The site examined here lay on a helical surface of the target, where a greasy groove lined with leucine, cysteine and alanine was bordered by acidic and basic side chains. A binder therefore had to bury hydrophobic side chains in the groove while also meeting charges of both signs at its rim, and a residue suited to one of these environments could be poorly suited to the other a few ångströms away. The target was a glutamate synthase central-N domain-containing protein from Rhabditida, and the binder was a nanobody. All structures and all outcomes described below were computed, and none was measured.

The sequence of the target was as follows: MMLSYLQVLKRTTYKGWRTKVIDIVYPTQHDSKGLVPALDRICSEACAAALDGYQVIVLSDRRVCRQLVAISPLLALGAVHQCLLKQQLRMKVAFSMIIYG

The starting nanobody, which served as the first reference, had this sequence: QVQLAESGGGLVQPGGSLRLSCSASGGFFVVLTWGWYRQAPGKQRELVASIRIGKNGKTNYADSVKGRFTISRDNVEKRVYLEMNNLKPEDTAVYYCNAEIDSDDYWGQGTQVTVSS

Modelled complex:
């Protein structure tokens, strides 16, 4: 029930409102060496989304499993926030979080 | 420090093709816009092509290269490419890659492209 609600929100293009889901996970086997590349990917996806006309960015750890570890939601949010500020894109998007772990 | 490295230049006959590549390394950053510029001896540096990040990435081309050159990017590898077809002697120049990162511009050392019989 709750998941289908989110799936409808994720796919809506109602009146030009577009939502981009960014997964805040990376492969478990990358250990501590995987964190910085994952933050780089997440920030790249956020910058692209802002310029592509998305209005909402959702940071999601829903895909956490044995093979995928989550980045701290606070760290991911902070990194994306700072990246968008440096690129002068922060004002184009709103954030939301989907945290399962 | 961010560093850019170009490759793929060389000597080619008129009508030939070359593919330029440039990569960015040296830290945590996002390249918003990649550009290729060129400068022939005694001339000003000019924009050849540029490409913005995103699915709907906006590309721009100099009129002199439209239809012959194609710019593309790989965000995972932090690379930009310039596919150069139907080359003409007028395309002879040093080609420089440019990367816009955090409102600053970074430049490569340049790679020579020579189109001659």

In the starting model, Phe28, Val30 and Leu32 of CDR1 and Ile53 of CDR2 supplied the hydrophobic contacts, reaching target residues such as Leu39, Cys43, Cys47, Ala48 and Leu51. Around them, binder Arg52 paired with target Asp52, and binder Lys78, in the framework, paired with target Asp40.

The first mutant carried R52Q, in CDR2. In terms of binding the target, R52Q presumably made the binder inferior to the reference. Arg52 had lain against target Leu51 and formed a salt bridge with target Asp52, whereas Gln52 kept no lasting contact with the target. Glutamine is polar but uncharged, so the loss of the ionic pair probably explains the result.

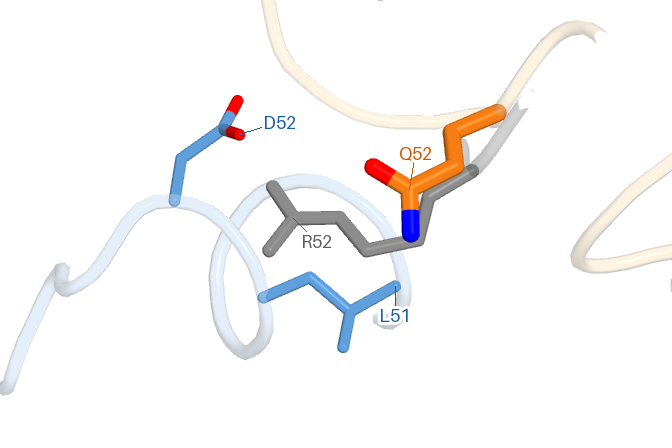
Close-up of R52Q near target Leu51 and Asp52, with the old side chain in gray, the new one in orange and the target's residues in blue. The close-ups each come from a single predicted structure, whose polar contacts are dashed; the discussion ignores those that don't recur across predictions.

The next mutant carried G54Y, also in CDR2. With this mutation, binding to the target would probably be untouched. Gly54 had only brushed target Ala48 and Asp52, while Tyr54 settled against target Ala48 and Leu51. At the same time, however, binder Arg52 gave up its contact with target Leu51. The aromatic ring may thus have replaced one contact with another rather than adding to the total. The reference was retained.

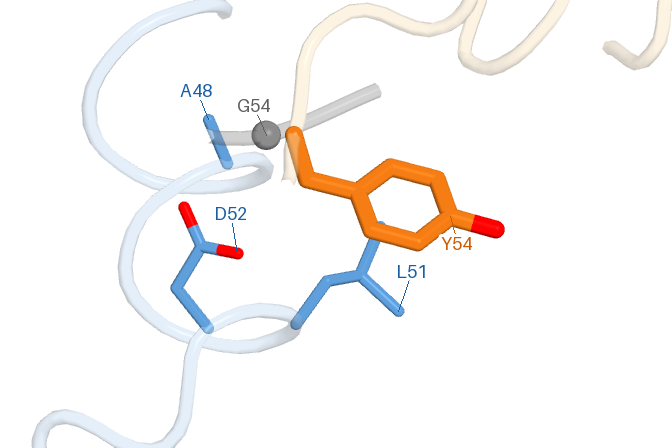
Close-up of G54Y beside target Ala48, Leu51 and Asp52.

Three mutations were then combined in K55D/N56D/D104E, two in CDR2 and one in CDR3. The predicted outcome for engagement of the target was an improvement. Lys55 had sat near target Lys20, a pairing of like charges, and both Lys55 and Asn56 had hydrogen-bonded to target Asp52 through their backbones. Both aspartates kept those bonds, and Asp56 added a salt bridge with target Arg18, although the two acids now stood close to the acidic Asp52. Residue 104 touched nothing stably before or after. A better charge match with the basic target residues is a plausible reason, but the three mutations were not separated. This triple mutant became the reference.

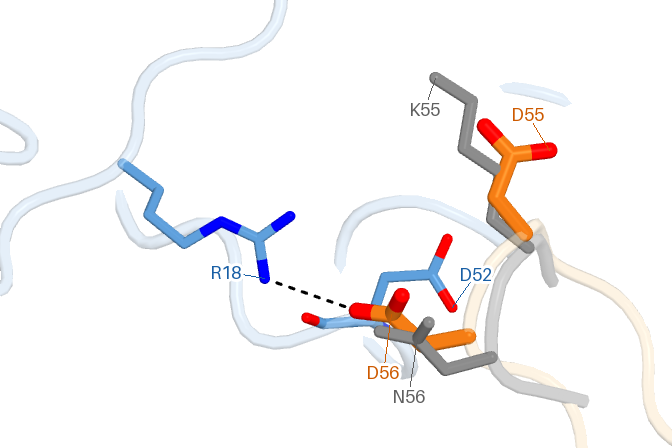
Close-up of K55D and N56D with target Arg18 and Asp52.

R52N was tested on this new background. It presumably made the binder inferior to the reference. Here the side chain of Arg52 hydrogen-bonded to the backbone of target Leu51, as well as lying against that residue and pairing with target Asp52. Asn52 held none of these contacts, and binder Leu32 lost its contact with target Cys47. Asparagine is both shorter than arginine and uncharged, which probably left Asp52 without a partner.

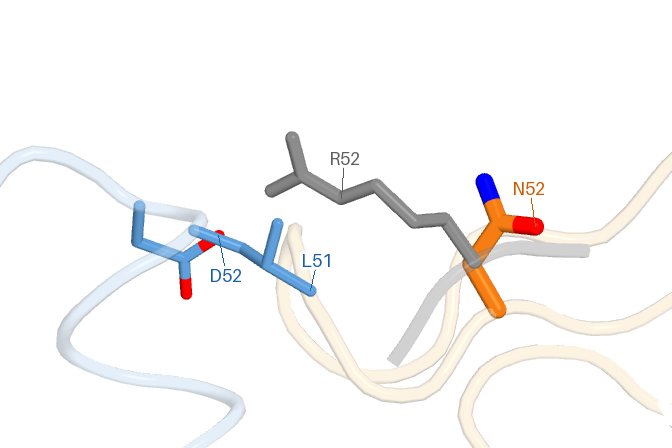
Close-up of R52N near target Leu51 and Asp52.

The mutant F28L/D56T/I101T altered all three CDRs. With these mutations, binding would probably be severely compromised. In the reference, Phe28 had covered target Leu39, Asp40 and Cys43, Asp56 had bridged to target Arg18, and Ile101 had grazed target Gln87. The model of the mutant was too uncertain for its new contacts to be read. Loss of the aromatic ring and loss of the acid are both possible causes, and the data do not divide the blame.

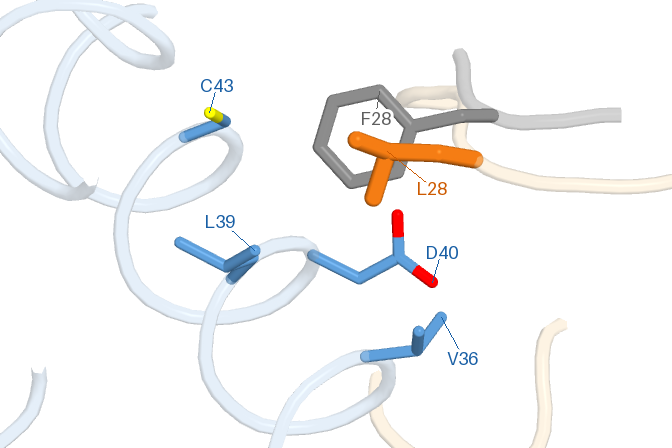
Close-up of F28L near target Val36, Leu39, Asp40 and Cys43.

Position 28 was changed again in F28K/D56R/S103T. The predicted outcome for engagement of the target was a loss. Lys28 made only fleeting contact with target Val36, Asp40 and Lys86, in place of the broad contact of Phe28. Arg56 kept the backbone hydrogen bond to target Asp52 but now faced target Arg18, and Thr103 exchanged a hydrogen bond to target Gln88 for simple contact. The placing of positive charge beside Arg18 was probably unfavorable, though any of the three mutations could have contributed.

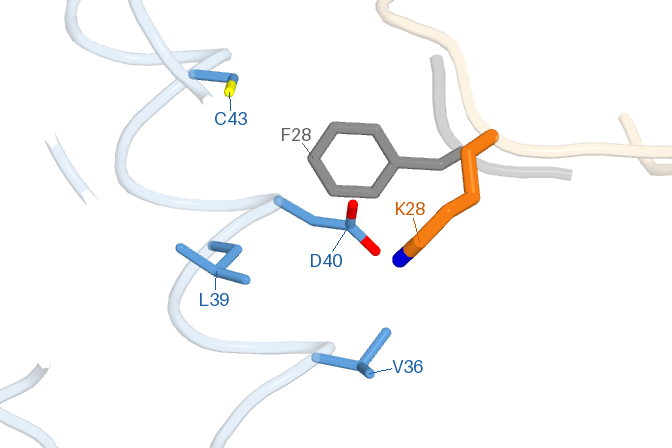
Close-up of F28K near target Val36, Leu39, Asp40 and Cys43.

E100R, in CDR3, was a single mutation. In terms of binding the target, it presumably made the binder superior to the reference. Neither Glu100 nor Arg100 held a stable contact with the target, so the modelled interface offers no explanation for the gain. Arg100 nevertheless entered the reference.

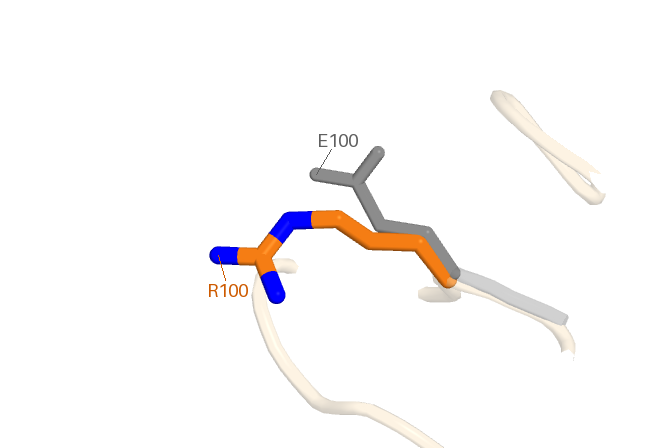
Close-up of E100R, with no target residue close enough to be drawn.

D56N restored the asparagine of the starting design at position 56. With this mutation, binding would probably be compromised. The contacts alone would have suggested the opposite: Asp56 had no steady partner in this version of the reference, whereas Asn56 lay against target Asp52 and hydrogen-bonded to it through its backbone. The loss of a negative charge in a region containing target Arg18 and Lys20 may have mattered more, but this remains an inference.

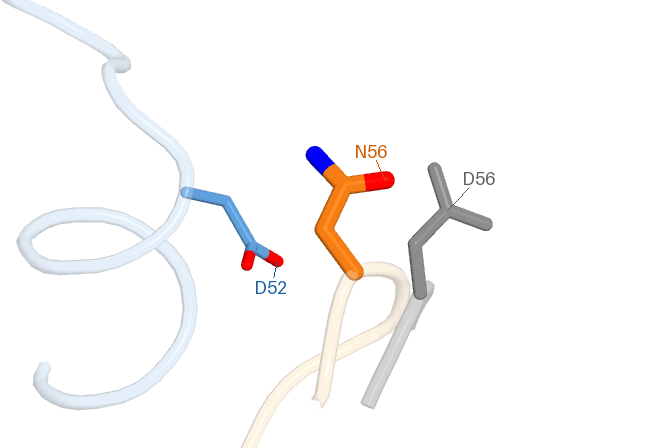
Close-up of D56N beside target Asp52.

R52L placed a hydrophobic side chain at position 52. The predicted outcome for engagement of the target was a large loss. Although target Leu51 might seem a natural neighbor for a leucine, Leu52 made no steady contact with it, and the hydrogen bond and salt bridge of Arg52 both disappeared. A side chain without charge could not answer target Asp52.

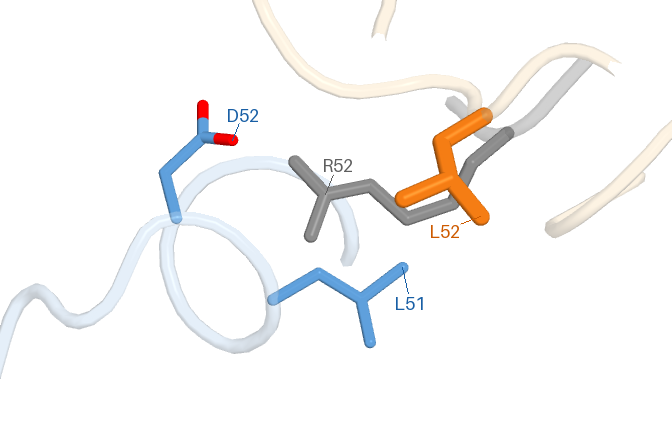
Close-up of R52L near target Leu51 and Asp52.

The mutant G54R/D55I/I101L combined two CDR2 mutations with one in CDR3. It presumably made the binder far inferior to the reference. Asp55 had formed a salt bridge with target Lys20 and a backbone hydrogen bond to target Asp52, while Gly54 and Ile101 had made only slight contact. No new contact could be assigned reliably. Isoleucine cannot pair with a lysine, which may account for part of the loss, but the three mutations were not resolved.

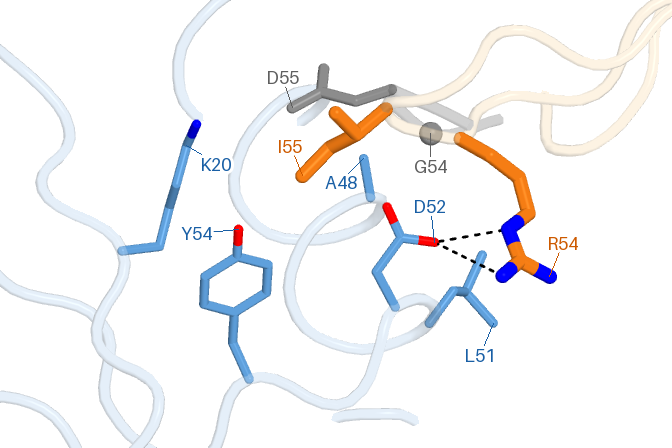
Close-up of G54R and D55I with target Lys20, Ala48, Leu51, Asp52 and Tyr54.

T33I/R100G/S103G changed CDR1 once and CDR3 twice. With these mutations, binding would probably be improved. Thr33 had been idle, whereas Ile33 rested against target Ser4 and Val8. Gly100 came within reach of target Tyr5, and Gly103 hydrogen-bonded to Tyr5 through its backbone, where Ser103 had only skimmed target Lys86, Gln87 and Gln88. Binder Phe28 also gained contact with target Val36. The added hydrophobic contact at position 33 probably helped, but the shares of the two glycines are unknown. All three mutations entered the reference.

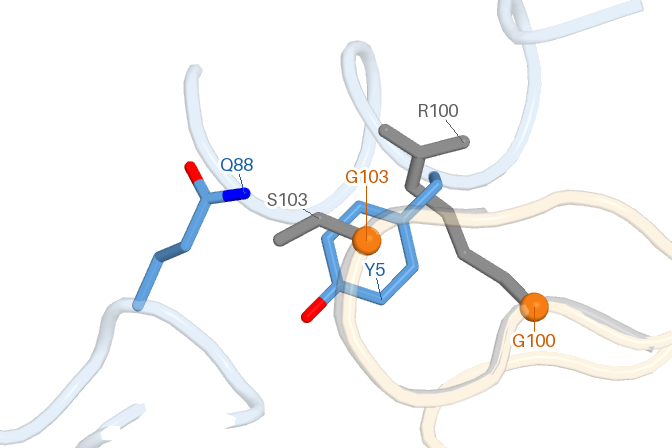
Close-up of R100G and S103G near target Tyr5 and Gln88, with the old binder laid onto the new pose.

G100M then tested one of those glycines alone. The predicted outcome for engagement of the target was a large loss. Met100 found no steady contact, the light touch of Gly100 on target Tyr5 was lost, and Phe28 gave up target Val36. The greater bulk of methionine was probably poorly accommodated once the loop lay close to Tyr5.

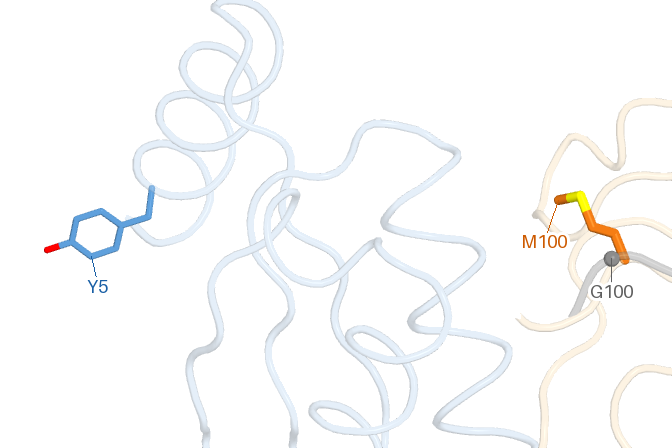
Close-up of G100M near target Tyr5.

F28S/V30F/R52K struck three contact residues at once. It presumably made the binder far inferior to the reference. Phe28 had covered target Val36, Leu39, Asp40 and Cys43; Val30 had filled the space among target Cys43, Ser44, Cys47 and Cys83 and hydrogen-bonded to Gln87 through its backbone; and Arg52 had held target Leu51 and Asp52. The mutant's contacts were not reliably modelled. Serine is small and polar, a poor substitute for phenylalanine, but the effects of V30F and R52K cannot be separated from it.

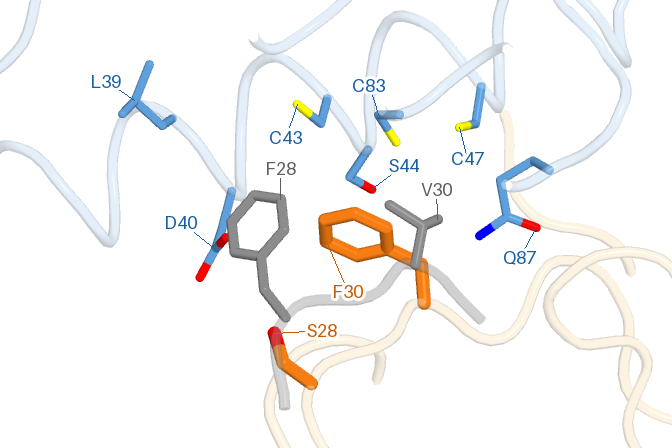
Close-up of F28S and V30F with target Leu39, Asp40, Cys43, Ser44, Cys47, Cys83 and Gln87.

R52G/G103M/D105G removed two charged side chains and enlarged a glycine. With these mutations, binding would probably be severely compromised. The contacts of Arg52 with target Leu51 and Asp52 and the backbone bond from Gly103 to target Tyr5 were both at stake, as was the slight contact of Asp105 with target Leu3, Ser4 and Tyr5. The new interface was not trustworthy in detail. Glycine offers no charge to Asp52, which is one likely contribution among three.

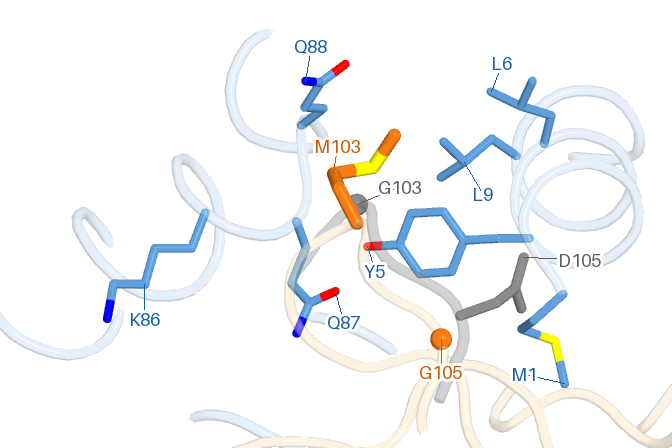
Close-up of G103M and D105G with target Met1, Tyr5, Leu6, Leu9, Lys86, Gln87 and Gln88.

I33L/I101M/D105G exchanged two hydrophobic residues for others and removed an acid. The predicted outcome for engagement of the target was a large loss. Leu33 did not keep the contact of Ile33 with target Ser4 and Val8, Met101 retained only a slight touch on target Gln87, and Gly105 held nothing. Phe28 also lost target Val36, and Asp102 lost target Lys86. Leucine is as greasy as isoleucine, so shape may have mattered at position 33, though the combination leaves this open.

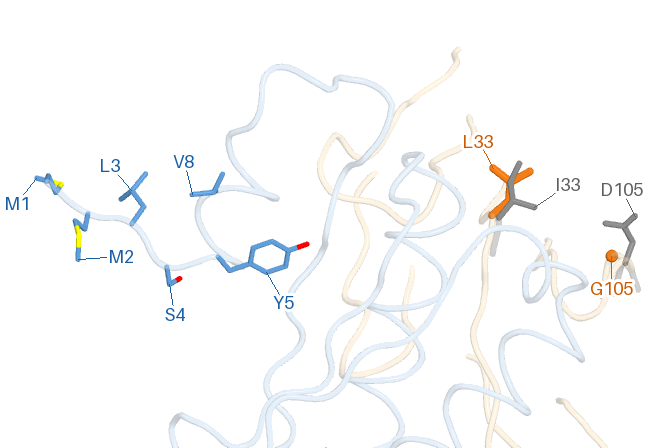
Close-up of I33L and D105G with target Met1, Met2, Leu3, Ser4, Tyr5 and Val8.

G54E/D56S/G103E followed. It presumably made the binder far inferior to the reference. Locally, contacts were gained: Glu54 lay against target Ala48, Leu51 and Asp52, Ser56 added a hydrogen bond to Asp52, and Glu103 bonded to target Gln88. The whole binder shifted, however, and Val30 lost target Cys83 and its backbone bond to Gln87, while Phe28 lost Val36. An acid at position 54, beside target Asp52, was probably unfavorable, but the three mutations were not separated.

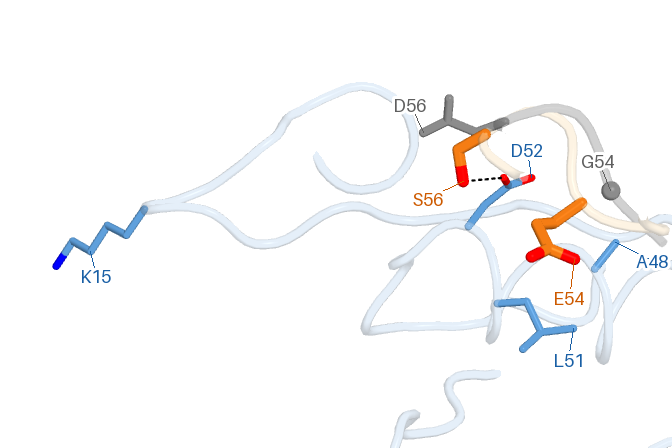
Close-up of G54E and D56S with target Lys15, Ala48, Leu51 and Asp52.

I33Q examined position 33 in isolation. With this mutation, binding would probably be severely compromised. Gln33 lost the contact of Ile33 with target Ser4 and Val8, and Phe28 again lost Val36. A polar side chain was probably a poor match for the hydrophobic Val8.

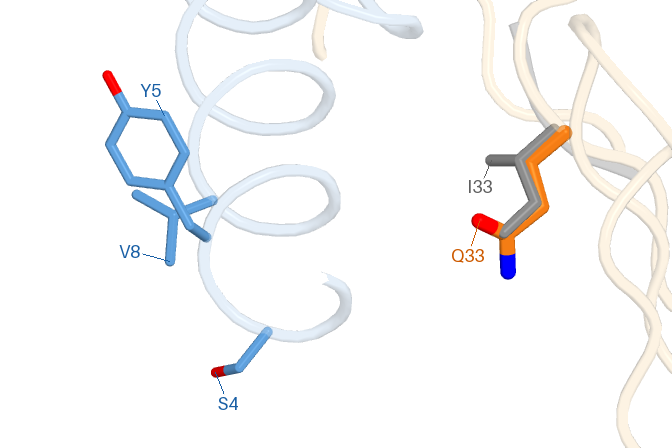
Close-up of I33Q near target Ser4, Tyr5 and Val8.

The best design overall was therefore the T33I/R100G/S103G mutant, which also carried K55D, N56D and D104E. It was predicted to be far superior to the starting nanobody, and its modelled interface was confident: QVQLAESGGGLVQPGGSLRLSCSASGGFFVVLIWGWYRQAPGKQRELVASIRIGDDGKTNYADSVKGRFTISRDNVEKRVYLEMNNLKPEDTAVYYCNAGIDGEDYWGQGTQVTVSS

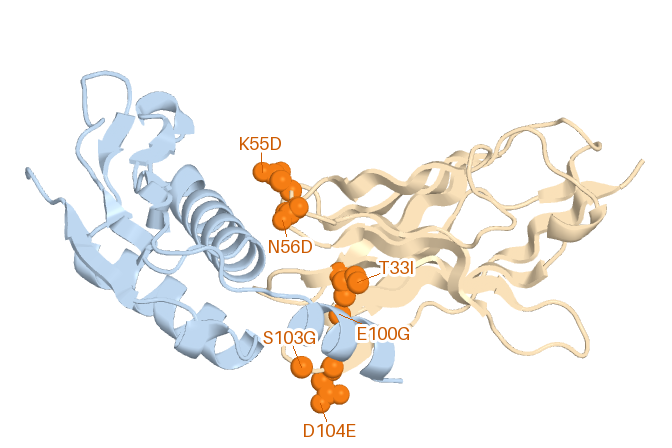
The whole final complex, with the target in pale blue, the binder in pale orange and the side chains that differ from the start as orange spheres.

Taken together, the predictions favored a binder that fills the groove with hydrophobic side chains from CDR1 and answers the charges at its rim from CDR2. Position 52 gave the clearest lesson: arginine was favored opposite target Asp52, and glutamine, asparagine and leucine each lost when tested alone. Position 33 favored isoleucine against target Ser4 and Val8; glutamine failed alone, and leucine failed in company. Phenylalanine at 28 and valine at 30 appeared well suited to the groove, although their replacements were tested only in combinations. At position 56 aspartate was favored over asparagine, despite contacts that did not explain why, and aspartate at 55 was supported only by combined mutations. In CDR3, glycine at 100 was favored over methionine near target Tyr5, and glycine at 103 belonged to the best design without being tested alone. The predictions advised against uncharged residues at 52, polar ones at 33 and added bulk at 100. Tyrosine at 54 brought no benefit, which suggests that a new contact is worth little if it disturbs an established one.